# Mutations at the interface of a minibinder and a bacterial DUF86 protein

A proline projects from a loop at the modelled binding site of this target, a bacterial DUF86 domain-containing protein. Beside the loop runs a helix bearing both nonpolar residues and glutamates.

Target sequence: MKDLLCEYYKNLVQSIQWLEKSFQRCQGIAPDSEENIEKLETFAARFSRSVDILINKFLRSLDLAELESVERRLDSVIRAEKRGFVENYEELIELKNLRNELAHEYLEELFLQKIALVEEYSKKLFQIVQRIDWYMKNSNFCE

Starting minibinder, 77 residues: MSEFLERLRRKLAEGMPNDRELYEALIDYLERKGADDKESVIEAAKKYYREQLERGANPVKAFALWLVAVYLAMKGV

Predicted structure:
Amino acid sequence: MKDLLCEYYKNLVQSIQWLEKSFQRCQGIAPDSEENIEKLETFAARFSRSVDILINKFLRSLDLAELESVERRLDSVIRAEKRGFVENYEELIELKNLRNELAHEYLEELFLQKIALVEEYSKKLFQIVQRIDWYMKNSNFCE
Amino acid sequence: MSEFLERLRRKLAEGMPNDRELYEALIDYLERKGADDKESVIEAAKKYYREQLERGANPVKAFALWLVAVYLAMKGV
């Protein structure tokens, strides 16, 4: 269990580093070229990957490593709030909802409106992973 | 109002139906600046976005409007 947790933690941190690059590269750009459209699509994809690793892999594996119940997904996000990763577990639900919306968007206008949320929610995701980093370093799970 | 701006306004109404005040303000700005074709609209929309941020507008809404408006202008409709 701890080996899998540490793998997911490493994957999460690595995915955040790539997301940060897209966040920076997408500052002040608009879809006025194919290159810029590709940058915006990459940004959304990296956001979605990071949210998936965080919620579906890391938080679940942390619960298992601490011998917590994993029967309900809501319990995992509520526990993240108690651990101090977020101020309100609904922030994690919002991240997951946006990730799910991005997976279903087939119209470019709707996708672009979601990109504006991706930029805002990435800031929250960076703060969450920073708190996770503090937690993991203080817990000695992944020495 | 130019034909290009009328088409853009209709497309914004279709793509952002709940944000009428937002896109109407952009259209008014574009009209005042004389932006009436693809390249002039794209240039003016960028200036509008920056001005809105400087004035403390909601950054998510301002960014969403800018992205959609530029996309629609690039399509030419």

All structures and outcomes were computed, with the effect of each mutation inferred from a prediction of the interface and never measured. Each mutant was compared with the working design, the best obtained up to that point. Mutations always refer to the binder.

## Helix 4 and the target loop

For A64N+W66E+V70I, predicted binding was far worse. Binder Ala64 had rested on target Gln113, while Trp66 and Val70 covered the loop from Gly28 to Asp32. The mutant could not be placed reliably on the target, so the responsible mutation remained unknown.

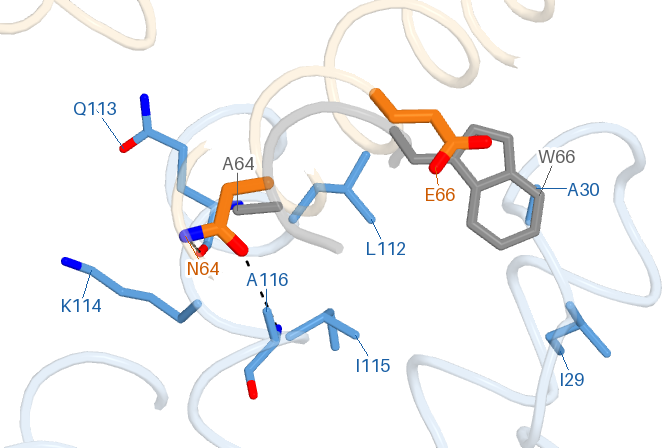
A64N and W66E near target Ile29, Ala30 and Gln113, with old side chains gray, new ones orange and target residues blue. Throughout, dashed lines are the polar contacts of just the one model drawn; the text counts only contacts that most of the models share.

M74F left modelled binding essentially as it was. The phenylalanine kept methionine's contact with target Asp32 and also reached Ser33 and Ile37. Neighbouring binder residues lost contacts with target Gly28 and Ala30, possibly offsetting this.

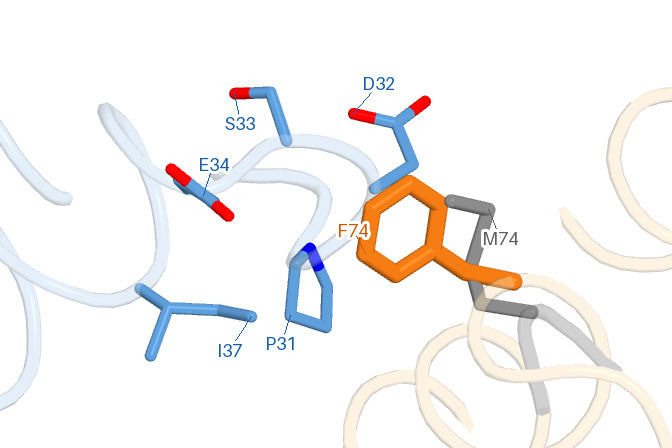
M74F with target Asp32, Ser33 and Ile37.

## Helix 4 between the target loop and helix

Introducing F63R greatly improved the predicted grip on the target. Like phenylalanine, the arginine lay against target Ala116 and Glu119, but it added a salt bridge to Glu119 and hydrogen bonds to the backbone of Cys26 and Ile29. A long, positively charged side chain apparently suited this polar spot, and F63R entered the working design.

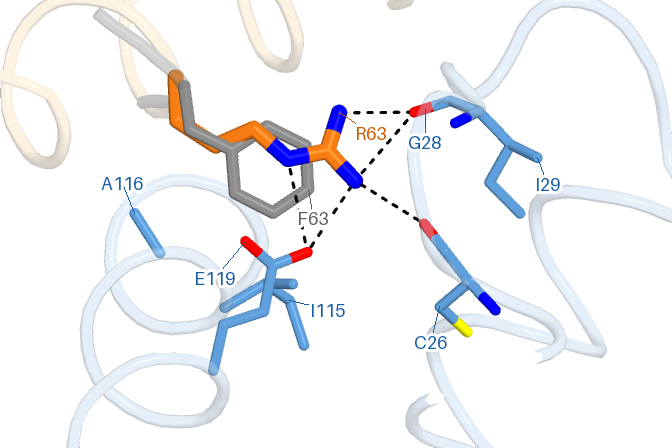
F63R with target Cys26, Ile29, Ala116 and Glu119.

In the V60A mutant, modelled recognition was poorer. Valine had fitted against target Ala116, Leu117 and Glu120, whereas alanine lost Leu117 and only grazed the others. Reduced nonpolar packing was the likely cause.

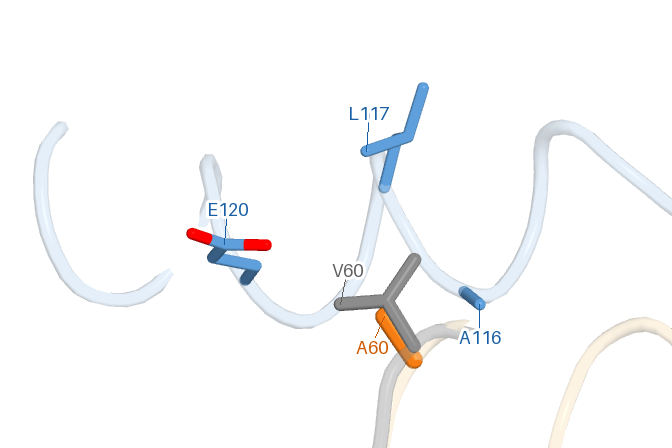
V60A with target Ala116, Leu117 and Glu120.

The predicted affinity of R63K+W66M+V68M stayed about level with the working design. Binder Lys63 lost the backbone hydrogen bonds but kept the bridge to target Glu119, suggesting that charge mattered more. The methionines retained only part of the earlier packing, at target Ala30 and Glu109, although a new salt bridge from binder Lys46 to target Asp32 may have compensated.

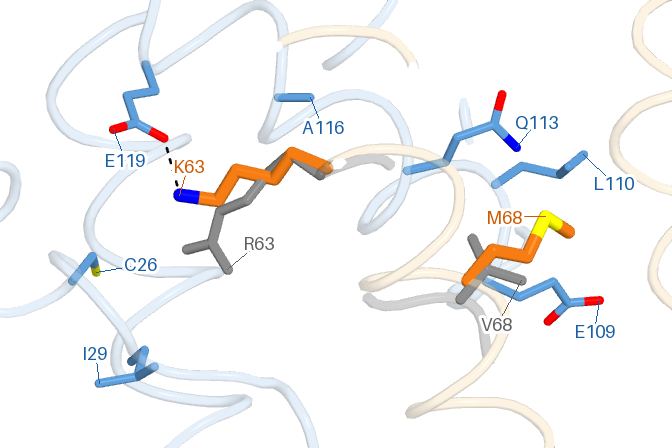
R63K and V68M with target Cys26, Ile29, Glu109, Gln113 and Glu119.

The computed outcome for A64Q was flat. Glutamine extended alanine's contact with target Gln113 by hydrogen bonding to its backbone and touching Ala116. Binder Val60 meanwhile lost target Ala116 and Leu117, so one contact may simply have been traded for another.

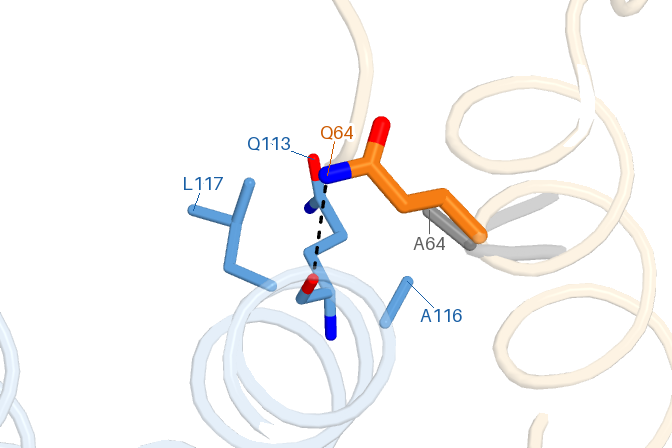
A64Q with target Gln113, Ala116 and Leu117.

## The edges of the site

With V70T, predicted binding stayed about where it was. Threonine is close to valine in shape and met the same target residues, Ala30, Pro31 and Asp32. The loop appeared to tolerate its hydroxyl group.

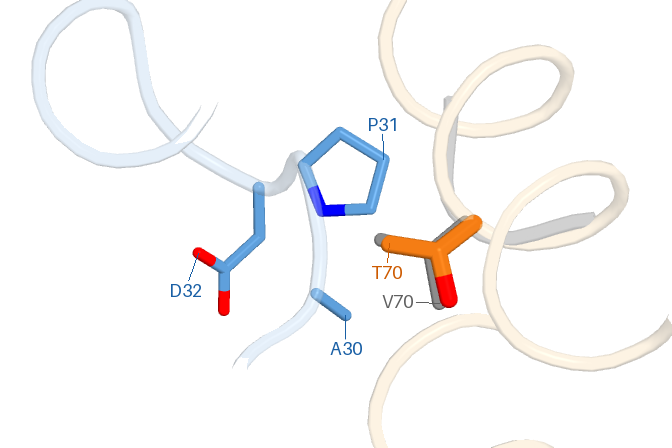
V70T with target Ala30, Pro31 and Asp32.

G15V boosted modelled binding and was carried forward. In binder helix 1, the glycine's backbone hydrogen bond to target Gln113 gave way to valine packing on Glu109, which binder Tyr71 now also touched. Several helix 4 contacts disappeared, so the contacts alone did not explain the gain.

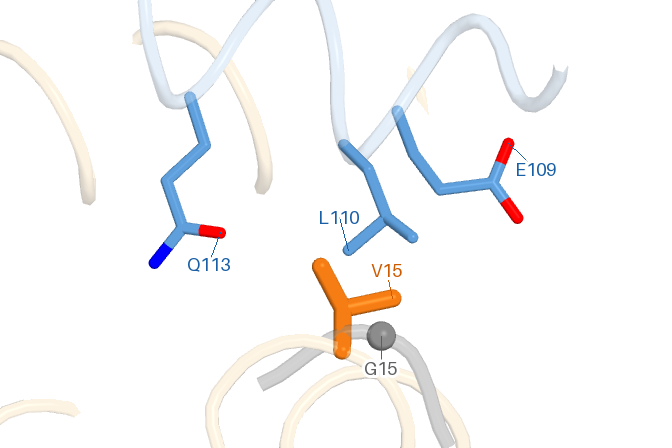
G15V with target Glu109, Leu110 and Gln113.

## The centre of helix 4

Adding W66F+L67K+K75F greatly loosened the predicted grip. Binder Phe66 kept only Ala30 of the target loop, while Phe75 gained Asp32, Ser33 and Ile37. Lys67 hydrogen bonded to the target Ile29 backbone, which binder Arg63 released along with Cys26. Lys67 also brought charge against target Pro31, Leu40 and Ile115, a plausible but unisolated cost where leucine had been.

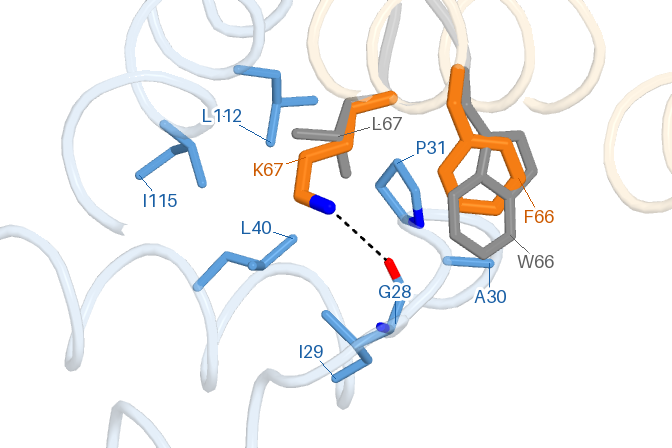
L67K and W66F with target Ala30, Pro31, Leu40 and Ile115.

In the V68F mutant, computed recognition was far poorer. Valine had touched target Gln113, and the ring added Glu109 and Leu112, but binder Tyr71 lost target Pro31 and Ile37. A rigid ring may have wedged the surfaces apart, which the flexible methionine tried earlier could have avoided.

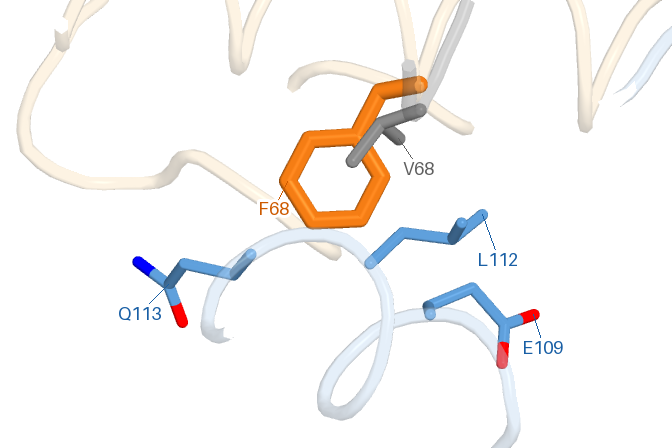
V68F with target Glu109, Leu112 and Gln113.

The predicted affinity of R63M+V68F+M74V sank far below that of the working design. Binder Met63 kept its packing but lost the salt bridge to target Glu119 and the backbone hydrogen bonds, while Val74 still met Asp32. Phe68 again lay against target Glu109, Leu112 and Gln113. Because V68F alone caused a large loss, the other mutations could not be judged.

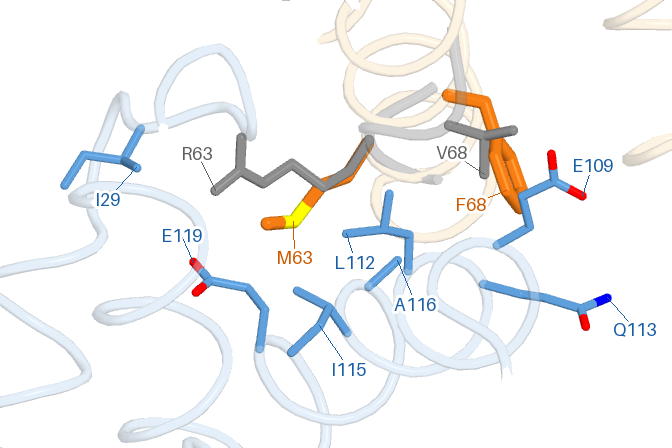
R63M and V68F with target Ile29, Glu109, Leu112, Gln113 and Glu119.

## The Asp32 side of the site

The computed outcome for D37N+V70T+M74F was positive, and all three mutations joined the working design. Binder residue 37 had no lasting target contact before or after, and Thr70 kept valine's loop contacts. Phe74 reached beyond target Asp32 to Ser33 and Ile37, and binder Leu67 gained target Leu112 and Ala116. V70T and M74F had each been neutral in earlier backgrounds, so no single mutation could be credited.

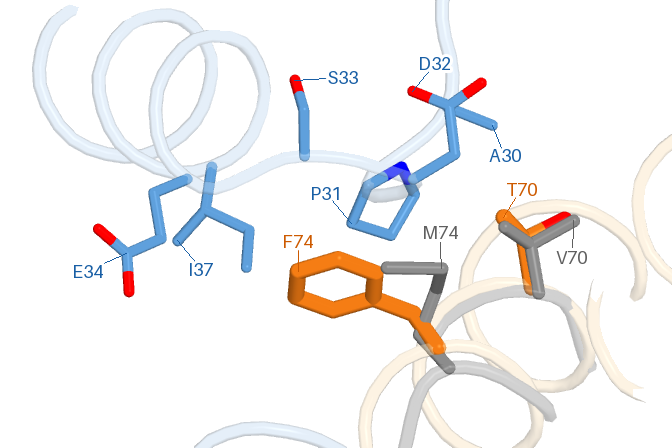
V70T and M74F with target Ala30, Pro31, Asp32, Ser33 and Ile37.

For S40T, predicted binding hardly moved. This was consistent with its location in binder helix 3, where neither serine nor threonine stayed in contact with the target.

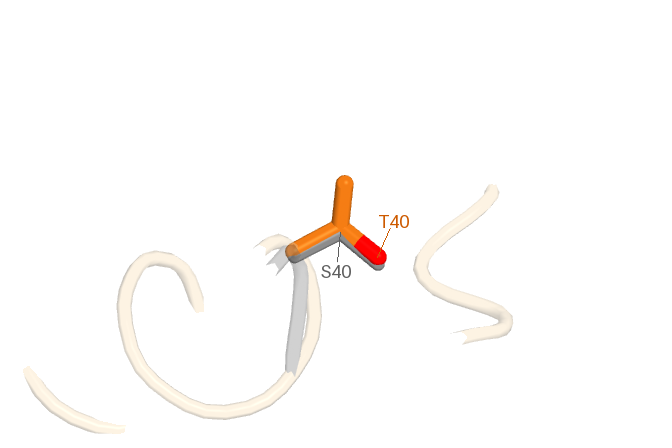
S40T, with no target residue close enough to be drawn.

I42M likewise left modelled binding much as it was. Both nonpolar side chains reached from binder helix 3 to target Asp32, suggesting little preference for shape there.

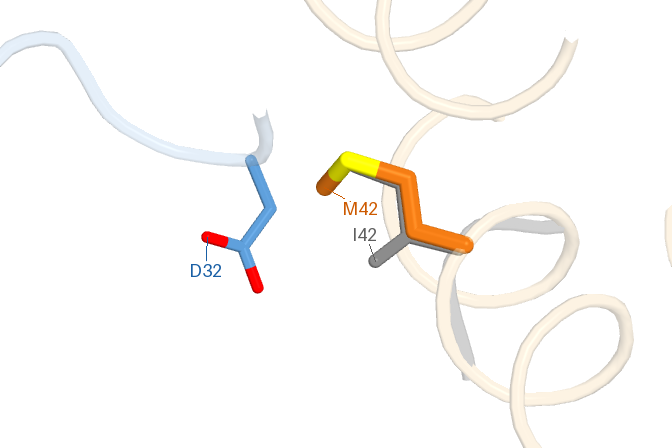
I42M with target Asp32.

## The surface around Pro31 and Leu112

Introducing K46R+A64S+Y71K weakened the predicted grip. Binder residue 46 remained without a persistent target contact, and Ser64 turned alanine's glancing contact into a hydrogen bond with the target Gln113 backbone. Lys71 kept tyrosine's partners except Glu108, but binder Leu67 lost target Leu40 and Ala116. Charge beside target Pro31, Ile37 and Leu112 may have been unfavourable, although Y71K was not tested alone.

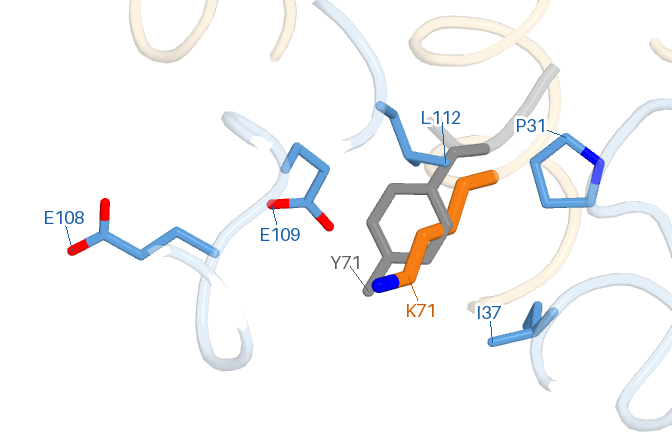
Y71K with target Pro31, Ile37, Glu108, Glu109 and Leu112.

In the Y71V mutant, modelled recognition was intact. Valine gave up target Ile37 and Glu108 but kept Pro31, Glu109 and Leu112, and binder Lys75 formed a salt bridge with Glu108. An aromatic ring therefore seemed dispensable here.

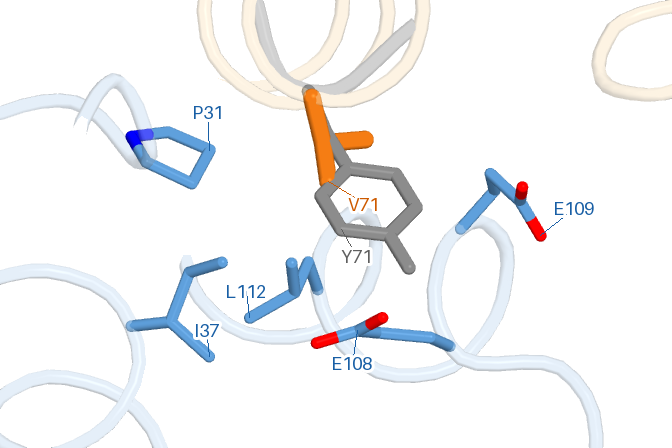
Y71V with target Pro31, Ile37, Glu108, Glu109 and Leu112.

The predicted affinity of R63W+L67V+F74R fell far below that of the working design. Binder Trp63 packed broadly and kept the hydrogen bond to target Ile29, but lost the one to Cys26 and the bridge to Glu119. The shorter Val67 gained target Pro31 but lost Leu40 and Ala116, and Arg74 exchanged Ile37 for Glu34. Both the missing bridge and the reduced packing at 67 and 74 could have contributed.

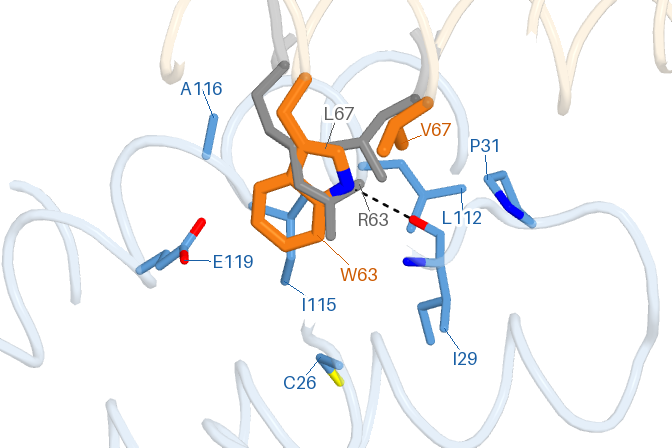
R63W and L67V with target Cys26, Ile29, Pro31, Leu112, Ile115 and Glu119.

## The complete interface

The best design carried G15V+D37N+F63R+V70T+M74F. It was predicted to bind far better than the starting design, with a confidently modelled interface.

Final sequence: MSEFLERLRRKLAEVMPNDRELYEALIDYLERKGADNKESVIEAAKKYYREQLERGANPVKARALWLVATYLAFKGV

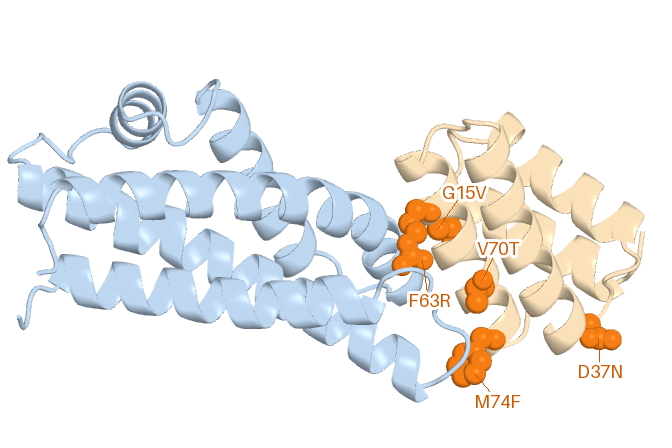
The final complex, with the target pale blue, the binder pale orange and side chains that differ from the start shown as orange spheres.

The predictions favored a binder helix spanning the target's Pro31 loop and adjacent helix, with a long, positive side chain at binder position 63 paired with target Glu119. Arginine also reached the backbone of target Cys26 and Ile29, although lysine was tolerated in combination. Nonpolar packing came from binder Val60 on target Leu117, Leu67 on Leu40, Leu112 and Ile115, and Trp66 on the loop, but only position 60 was tested alone.

Around this core, the predictions favored valine over glycine at binder position 15 and accepted valine or threonine at 70 and tyrosine or valine at 71. Phenylalanine at 74 accompanied a gain only in combination. They disfavored alanine at 60 and phenylalanine at 68 and, less certainly, loss of the charge at 63 or lysine at 67 or 71. Additional contacts did not by themselves improve predicted binding, particularly when neighbouring residues lost theirs.